# Nanobody variants against a phage gp6-like head-tail connector protein

Target, the phage gp6-like head-tail connector protein: MLINIELIKQHCRIDHDSEDELLKQYESAAKKYIERQLDRNLYSDNVPEDDSKGLIAEPDIKQAMLMTIAHWYEHRESVVVGSITSTEIEEGVWRLIQPYRIMGV

Starting nanobody, numbered sequentially rather than by an antibody scheme: DVQLVESGGGLVQPGGSLRLSCAASGFTFSDYFMGWFRQAPGKEREFIGAIDFDGSLTFYAISEKGRFTISRDNSKNTLYLQMNSLRPEDTAVYYCAKLDDLGFYEAEYYDYWGQGTLVTVSS

Predicted starting complex, target first:
Amino acid sequence: MLINIELIKQHCRIDHDSEDELLKQYESAAKKYIERQLDRNLYSDNVPEDDSKGLIAEPDIKQAMLMTIAHWYEHRESVVVGSITSTEIEEGVWRLIQPYRIMGV
Amino acid sequence: DVQLVESGGGLVQPGGSLRLSCAASGFTFSDYFMGWFRQAPGKEREFIGAIDFDGSLTFYAISEKGRFTISRDNSKNTLYLQMNSLRPEDTAVYYCAKLDDLGFYEAEYYDYWGQGTLVTVSS
């Protein structure tokens, strides 16, 4: 995992341990989403030598993952009235991660 | 070209079950969330549920409360909807769709749609 599960619970305002395995799946999905936006794999400590586009997940990347997890978790059972829209979350995520992209020609 | 083709619709008695399939092509299926929607005559398209990249996370509209199960088989590029305990009000055209964005519950964030498969639940 790139993010400590207790930090995920704090961000989502979860005060129990009954969903820990589910939260690991949210973290995995958020990691994959960010990796696809950047076309780069994310690592916690060391980038493997054979992954020239690998990236250490800096705090901005971790915050983007937390925003994504919280958005999906909030909407996990249905529509939530009065929440931040998907567009607003997506824009915030993009602002955090876009500096880490590898620009094409 | 992106294509989504639903199948498995038909006539079923109340209390019955159906399994819908959606064959996907023209894109890397495992890279996207997928969703199921339905549209009854004279109504707007209604969200049923969505599934993440590998099927670890599933999301359902409250109205479906345990009757429907979404799954996917990435090795076959196929999305599924298992519908149980069917009711006459489930009569609709059922659509699969490819999500382009984070908003899995909002139809406007789905960029490609199938042509639909009709499910009729006779009373």

All structures and effects on binding were predicted by building and assessing computer models of the interface, and none was measured.

## The CDR loops and the target's Trp72, Ser86 and Glu90

Trial 1 swapped the binder's Phe33 to Met and Gly103 to His. Phe33, in CDR1, had rested against target Trp72, while Gly103, in CDR3, had grazed target Ser86. Computed binding went down sharply, and the starting design remained the parent sequence. The variant could not be placed reliably, so neither swap could be singled out.

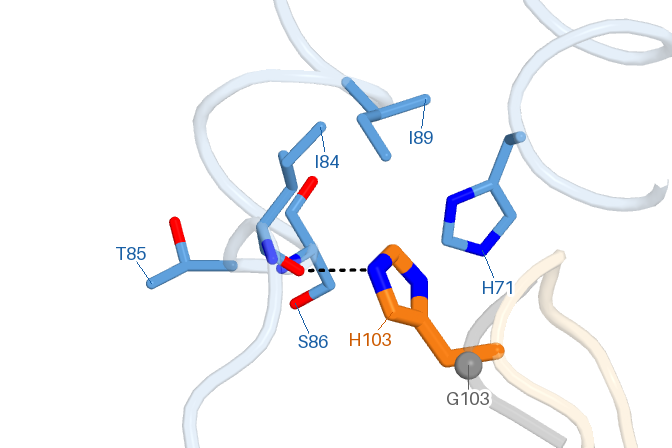
Gly103 to His, with the old residue in gray, the new one in orange, and target residues including His71, Ser86 and Ile89 in blue. Here and below, any dashes link polar atoms that lie close in one sampled model; the text counts only contacts that most of the models share.

Trial 2 changed Leu57 to Trp in CDR2 and Tyr109 to Gln in CDR3. The leucine had lain against target Gln25 and Tyr26, and the tyrosine had touched target Ser86 and hydrogen-bonded to Thr87. The pair was predicted to be harmful and was dropped. No dependable pose emerged to show why.

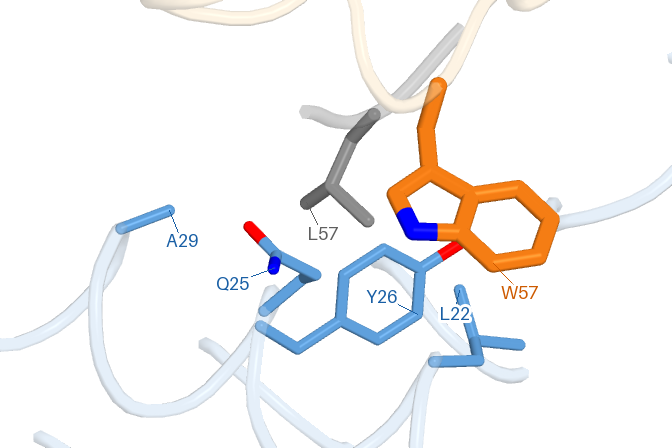
Leu57 to Trp beside target Leu22, Gln25, Tyr26 and Ala29.

Trial 3 made a single CDR3 swap, Asp101 to Gly, removing a carboxylate that had sat close to target Glu90. The variant was predicted to bind more tightly and became the parent sequence. Gly101 only brushed target Tyr33 and Glu90, but its neighbor Leu102 gained packing against target Thr68 and a backbone hydrogen bond to Glu90. Relief of repulsion between like charges probably let the loop settle, outweighing hydrogen bonds lost elsewhere.

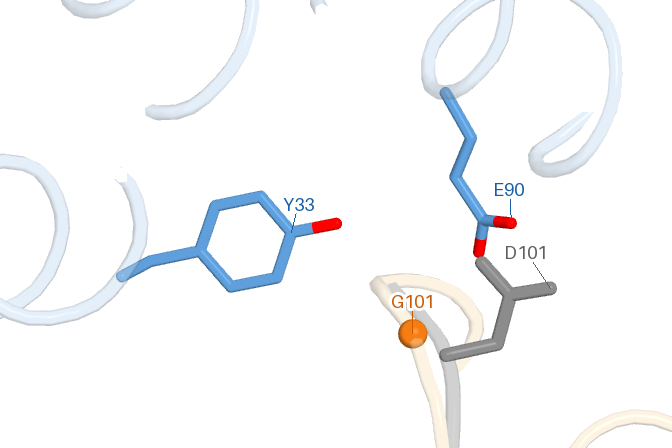
Asp101 to Gly beside target Tyr33 and Glu90.

Trial 4 combined Phe33 to Asn, Leu57 to Tyr, Gly103 to Asn and Tyr105 to Leu. Phe33 had contacted target Trp72, and Leu57 target Gln25 and Tyr26. Gly103 and Tyr105 had hydrogen-bonded to target Ser86, with the tyrosine also engaging target His71 and His75. The variant underperformed badly in silico and was discarded. It had no reliable pose, though the loss of aromatic packing may have contributed.

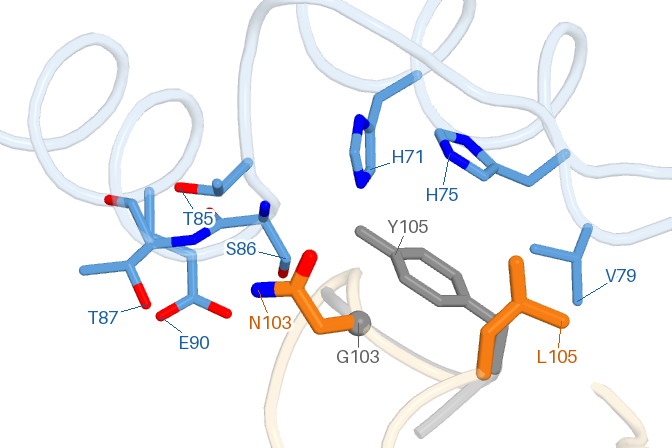
Tyr105 to Leu and Gly103 to Asn, overlaid on the parent sequence's pose near target His71, His75 and Ser86.

Trial 5 swapped Ser30 to Ala, Phe53 to Gln, Leu102 to Arg and Tyr105 to Leu. Ser30's backbone had bonded to target Lys32, and Phe53 had covered target Ala29, Lys32 and Tyr33. Leu102 had nestled among target Tyr33, Thr68, Trp72 and Glu90, with Tyr105 against target His71 and His75. The modelled interaction got much weaker, and no swap was kept. The complex was poorly defined, but putting polar groups in place of hydrophobic contacts was a plausible cost.

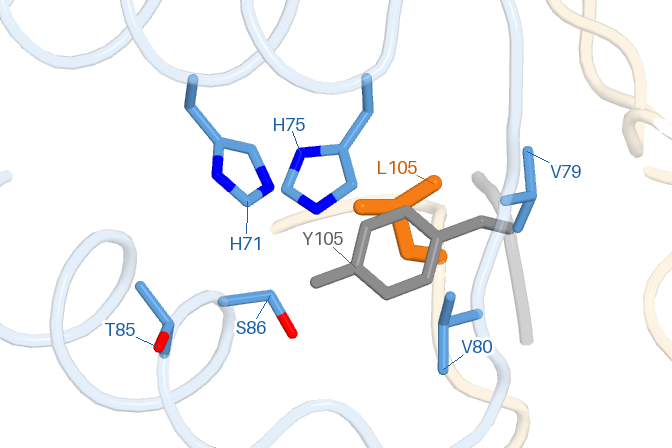
Tyr105 to Leu near target His71, His75 and Ser86.

Trial 6 changed only Leu102 to Phe, in the pocket lined by target Tyr33, Thr68, Trp72 and Glu90. Computed binding went down, so leucine stayed. The ring reached target His71, Ile89 and Val93 but gave up packing on Trp72 and the backbone bond to Glu90. Binder Gly103 also lost its bond to target Ser86. The larger side chain seemed to gain its reach by disturbing the loop's fit.

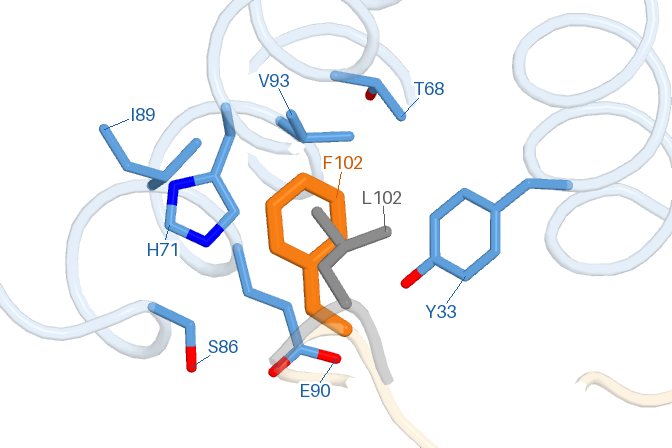
Leu102 to Phe among target Tyr33, Thr68, His71, Ile89, Glu90 and Val93.

Trial 7 paired Phe53 to Ala with Gly101 to Asn. The CDR2 ring had lain across target Ala29, Lys32 and Tyr33, whereas the glycine had scarcely met target Tyr33 and Glu90. The variant was predicted to bind far more weakly and was set aside. With no trustworthy pose, loss of the ring's broad surface was only a possible explanation.

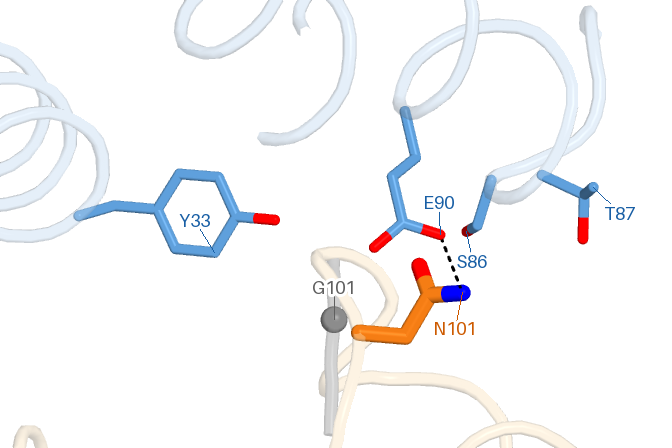
Gly101 to Asn near target Tyr33, Ser86, Thr87 and Glu90.

Trial 8 swapped Leu102 to Asp, replacing the side chain between target Tyr33, Thr68, Trp72 and Glu90 with a charged one of similar shape. This was predicted to be very harmful and was not retained. No convincing complex formed in the model. A carboxylate there would probably have had to shed its water while also facing target Glu90.

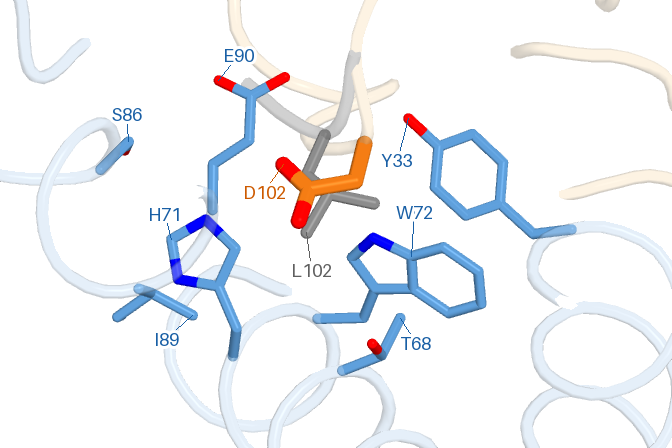
Leu102 to Asp among target Tyr33, Thr68, Trp72 and Glu90.

## CDR2 and CDR3 across the target's helices

Trial 9 combined Phe53 to Tyr, Leu57 to Ala, Tyr105 to Ser and Tyr109 to Ser. In CDR2, Phe53 had touched target Ala29, Lys32 and Tyr33, and Leu57 target Gln25 and Tyr26. In CDR3, Tyr105 had engaged target His71, His75 and Ser86, and Tyr109 had leaned on that same serine. Computed binding went up greatly, and all four swaps entered the parent sequence.

The binder shifted, bringing Tyr53 against target Lys32, Tyr33 and Arg36. Ala57 still touched target Gln25, Ser105 skimmed target His75, and Ser109 hydrogen-bonded to target Ser86. Target Lys32 gained a salt bridge from binder Asp52 and a hydrogen bond from binder Ser56. These new polar contacts may explain the gain, which could not be assigned to any one swap.

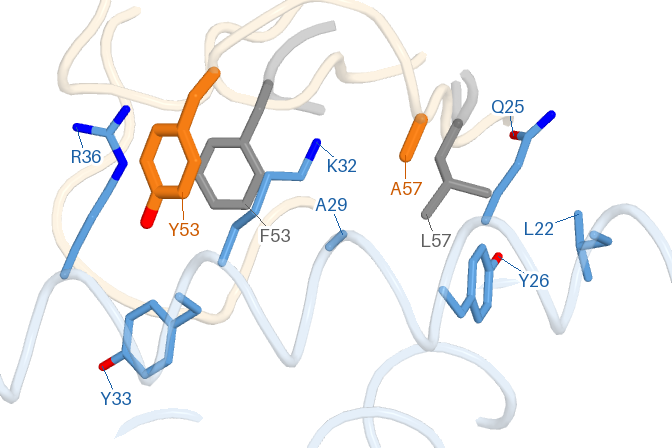
Phe53 to Tyr and Leu57 to Ala along target Gln25, Tyr26, Ala29, Lys32, Tyr33 and Arg36.

Trial 10 returned Ala57 to Leu and Ser105 to Tyr. The small residues had reached only target Gln25 and, faintly, His75. The variant outperformed the parent sequence in silico and replaced it. Leu57 now lay against target Ser28, Ala29 and Lys32, while Tyr105 fitted among target Tyr26, Trp72, His75 and Arg76 and hydrogen-bonded to Tyr26. Both restored side chains had found new partners, and together they probably filled space left open in the shifted pose. A favorable set of swaps could thus contain some worth undoing.

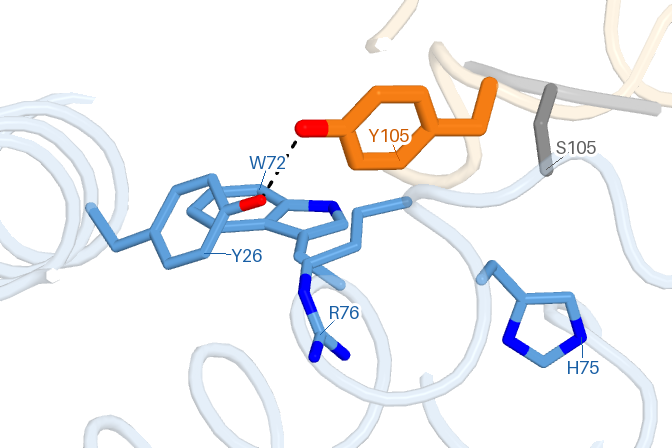
Ser105 to Tyr among target Tyr26, Trp72, His75 and Arg76.

Trial 11 changed Tyr105 to Asp, removing the ring from target Tyr26, Trp72, His75 and Arg76. The modelled interaction got weaker, and tyrosine was kept. Aspartate touched and hydrogen-bonded to target His75 alone, and the binder moved, breaking the salt bridge from its Asp52 to target Lys32. A short, charged side chain apparently could not span this largely aromatic patch.

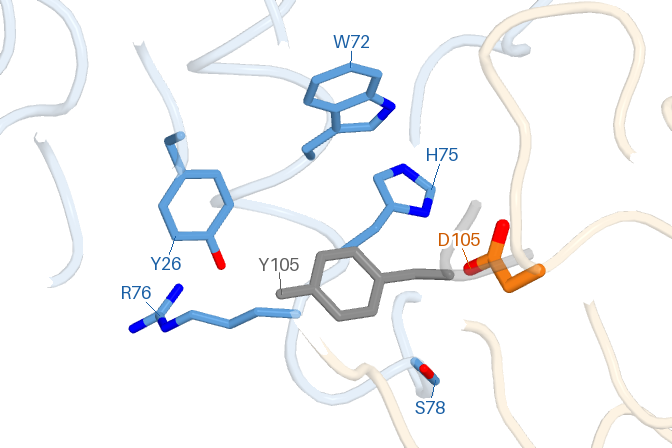
Tyr105 to Asp near target Tyr26, Trp72, His75 and Arg76.

Trial 12 swapped Leu102 to Ser and Gly103 to Lys. The leucine had packed against target Tyr33, Ile89 and Glu90, and the glycine had lightly touched target Trp72, Ser86 and Glu90. Computed binding fell steeply, and the pair was rejected. Ser102 kept the backbone bonds to target Trp72 and Glu90 and added a hydrogen bond to Glu90, but lost Ile89. Lys103 met target Ser86 and Glu90 as the pose changed. The added polar contacts probably could not repay the lost hydrophobic packing and the displacement of CDR2.

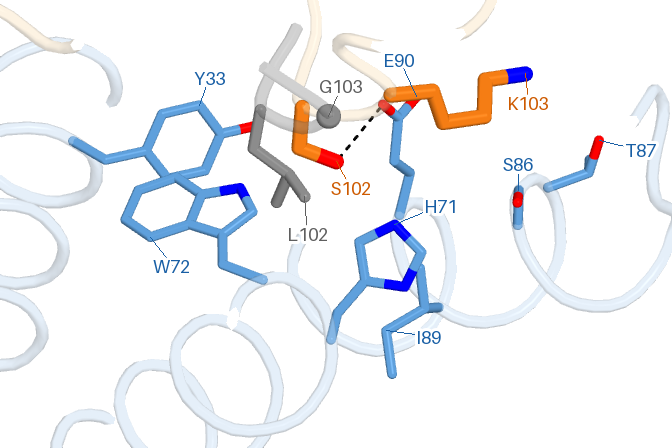
Leu102 to Ser and Gly103 to Lys near target Tyr33, Trp72, Ser86, Ile89 and Glu90.

## The loops around target Lys32 and Arg36

Trial 13 changed Tyr53 to Trp, where the tyrosine had rested on target Lys32 and Arg36. The variant was predicted to bind much more weakly, so tyrosine remained. Tryptophan kept those partners and added target Ala29 and Tyr33, but the binder shifted, and its Asp52 and Ser56 lost their bonds to target Lys32. The larger ring appeared to gain packing at the expense of the neighboring polar network.

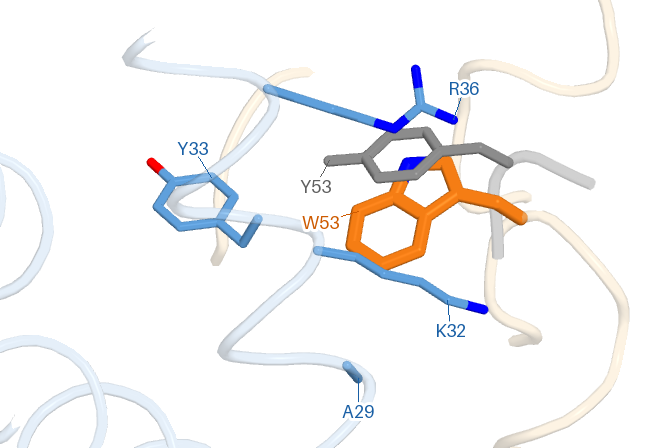
Tyr53 to Trp beside target Ala29, Lys32, Tyr33 and Arg36.

Trial 14 swapped Asp52 to Asn, neutralizing a salt-bridge partner of target Lys32 with little change in size. The swap was predicted to be strongly harmful and was dropped. Asn52 merely grazed target Ala29. In the altered pose, binder Asp31 traded its salt bridge with target Arg36 for one with Lys32, and binder Tyr53 left target Arg36. This suggested that the charge at position 52 helped hold the loops in register.

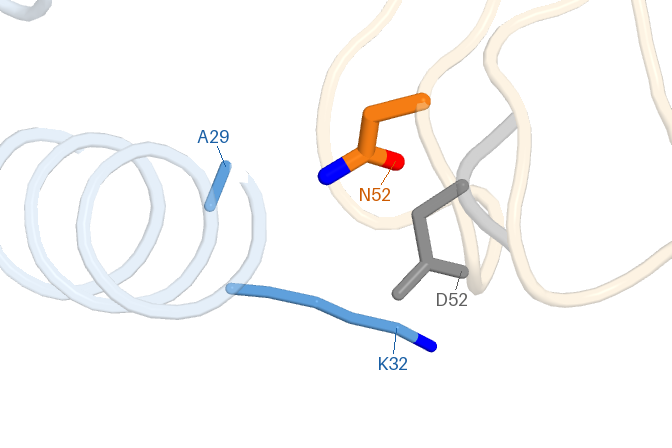
Asp52 to Asn beside target Ala29 and Lys32.

Trial 15 paired Asp52 to Ser with Gly101 to Asp. Asp52 had been paired with target Lys32, and Gly101 had sat just within reach of target Tyr33 and Glu90. The variant underperformed in silico, leaving the parent sequence unchanged. The binder moved, and Ser52 made no lasting contact. Asp101 hydrogen-bonded to target Tyr33 but lay against the like-charged Glu90, so both swaps may have carried an electrostatic cost. The contacts did not explain why the loss was milder than in trial 14.

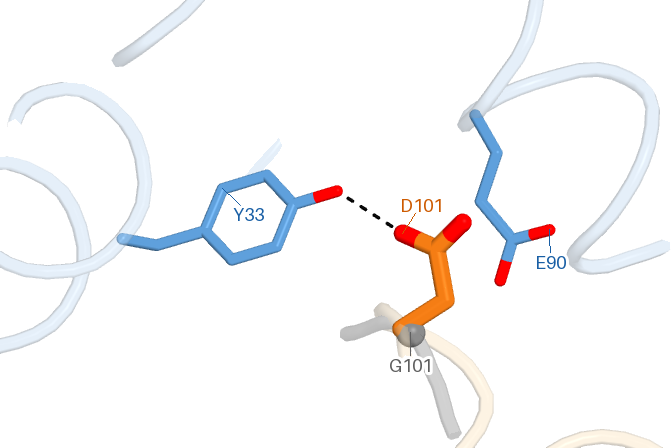
Gly101 to Asp beside target Tyr33 and Glu90.

Trial 16 combined Asp52 to Phe, Gly103 to Tyr, Phe104 to Arg and Tyr105 to Gln. Asp52 had bridged to target Lys32, and Gly103 had skirted target Trp72, Ser86 and Glu90. Both CDR3 rings had pressed on target Tyr26 and Trp72. The modelled interaction became far weaker, and the set was abandoned. No pose was dependable, perhaps because the salt bridge and aromatic packing were removed together.

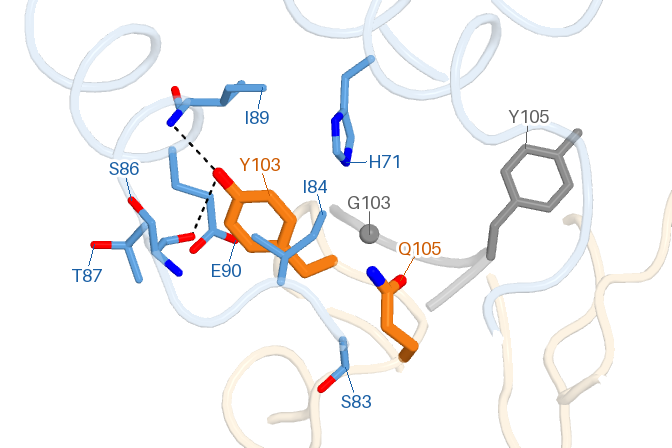
Gly103 to Tyr and Tyr105 to Gln near target His71, Ser86, Ile89 and Glu90.

Trial 17 swapped Ser30 to Gly, Tyr53 to Trp, Leu57 to Val and Gly101 to Asp. Ser30's backbone and Tyr53's ring had engaged target Arg36, Leu57 had covered target Ser28, Ala29 and Lys32, and Gly101 had brushed target Glu90. Computed binding went far down, and nothing was carried forward. The binder's placement was uncertain, although trials 3 and 13 made Asp101 and Trp53 likely contributors.

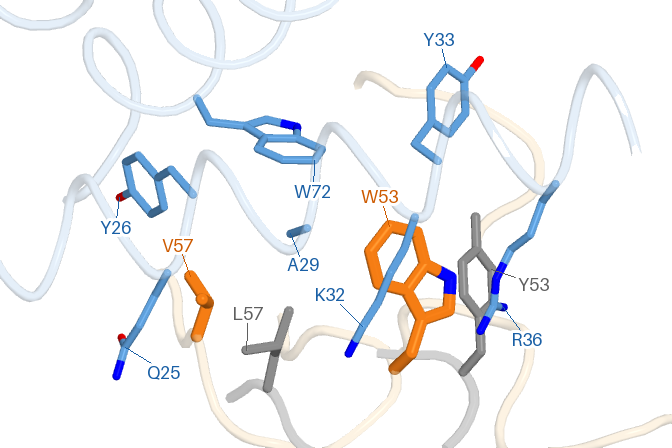
Tyr53 to Trp and Leu57 to Val near target Gln25, Tyr26, Ala29, Lys32 and Arg36.

Trial 18 joined Asp52 to Asn with Leu57 to Phe. Both old residues had contacted target Lys32, and the leucine had also touched target Ser28 and Ala29. The variant was predicted to bind more weakly and was not adopted. In a shifted pose, Asn52 hardly reached target Ala29, while Phe57 spread over target Gln25, Tyr26, Ala29 and Trp72. Binder Asp54 also lost its salt bridge to target Lys32. The setback was smaller than with Asn52 alone, so the new ring may have partly compensated.

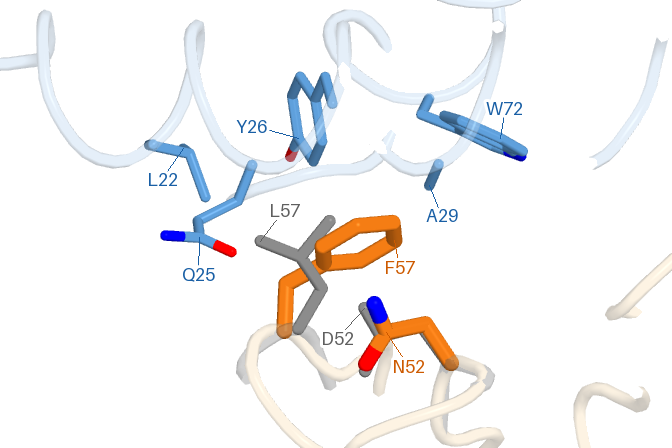
Leu57 to Phe and Asp52 to Asn near target Gln25, Tyr26, Ala29 and Trp72, with the old binder overlaid on the new pose.

Trial 19 changed Tyr53 to Pro, Leu57 to Phe, Phe59 to Arg and Gly101 to Lys. The three CDR2 residues had lined the target helix from Gln25 to Arg36, and Gly101 had lain near target Tyr33 and Glu90. The variant underperformed by a wide margin in silico and was discarded. In the rearranged complex, Pro53 touched only target Lys32 and Arg59 only target Tyr26. Phe57 met target Gln25, Tyr26 and Ala29, and Lys101 reached target Glu90. Reduced coverage of the helix, possibly with backbone strain from proline, may have outweighed the new contacts.

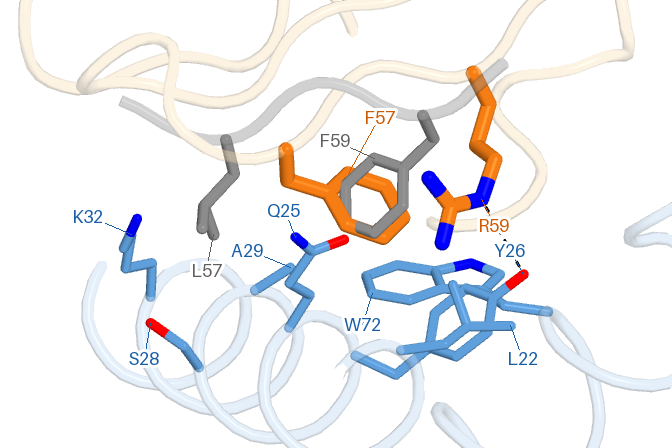
Leu57 to Phe and Phe59 to Arg near target Gln25, Tyr26, Ala29, Lys32 and Trp72.

## The interface as a whole

The best design came from trial 10 and was predicted to bind far more tightly than the start. It had a confidently modelled interface and three net swaps: Phe53 to Tyr, Asp101 to Gly and Tyr109 to Ser.

Its sequence: DVQLVESGGGLVQPGGSLRLSCAASGFTFSDYFMGWFRQAPGKEREFIGAIDYDGSLTFYAISEKGRFTISRDNSKNTLYLQMNSLRPEDTAVYYCAKLDGLGFYEAESYDYWGQGTLVTVSS

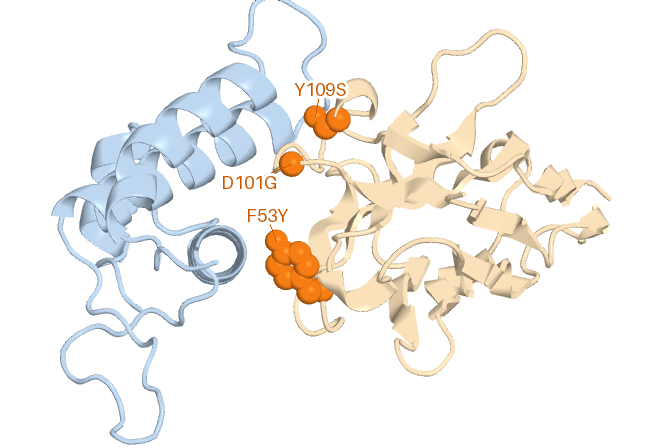
The whole final complex, with the target pale blue, the binder pale orange and the side chains that differ from the start as orange spheres.

The predictions favored acidic partners for the target's basic residues, with binder Asp52 and Asp54 at target Lys32 and binder Asp31 at target Arg36. Of these, only Asp52 was tested. Along the same helix, they favored tyrosine at binder position 53 and hydrophobic side chains such as Leu57 and Phe59, though these preferences rested largely on combined swaps.

In CDR3, they favored leucine at 102 against target Tyr33 and Ile89, and aromatic rings at 104 and 105 against target Tyr26 and Trp72. Glycine suited position 101, while Gly103, Phe104 and Ser109 were never tested alone.

They disfavored acidic side chains at binder positions 101, 102 and 105, loss of the charge at 52, and the extra bulk of tryptophan at 53 or phenylalanine at 102. Those larger rings touched more of the target yet lowered computed binding, probably because they cost their neighbors well-placed polar bonds.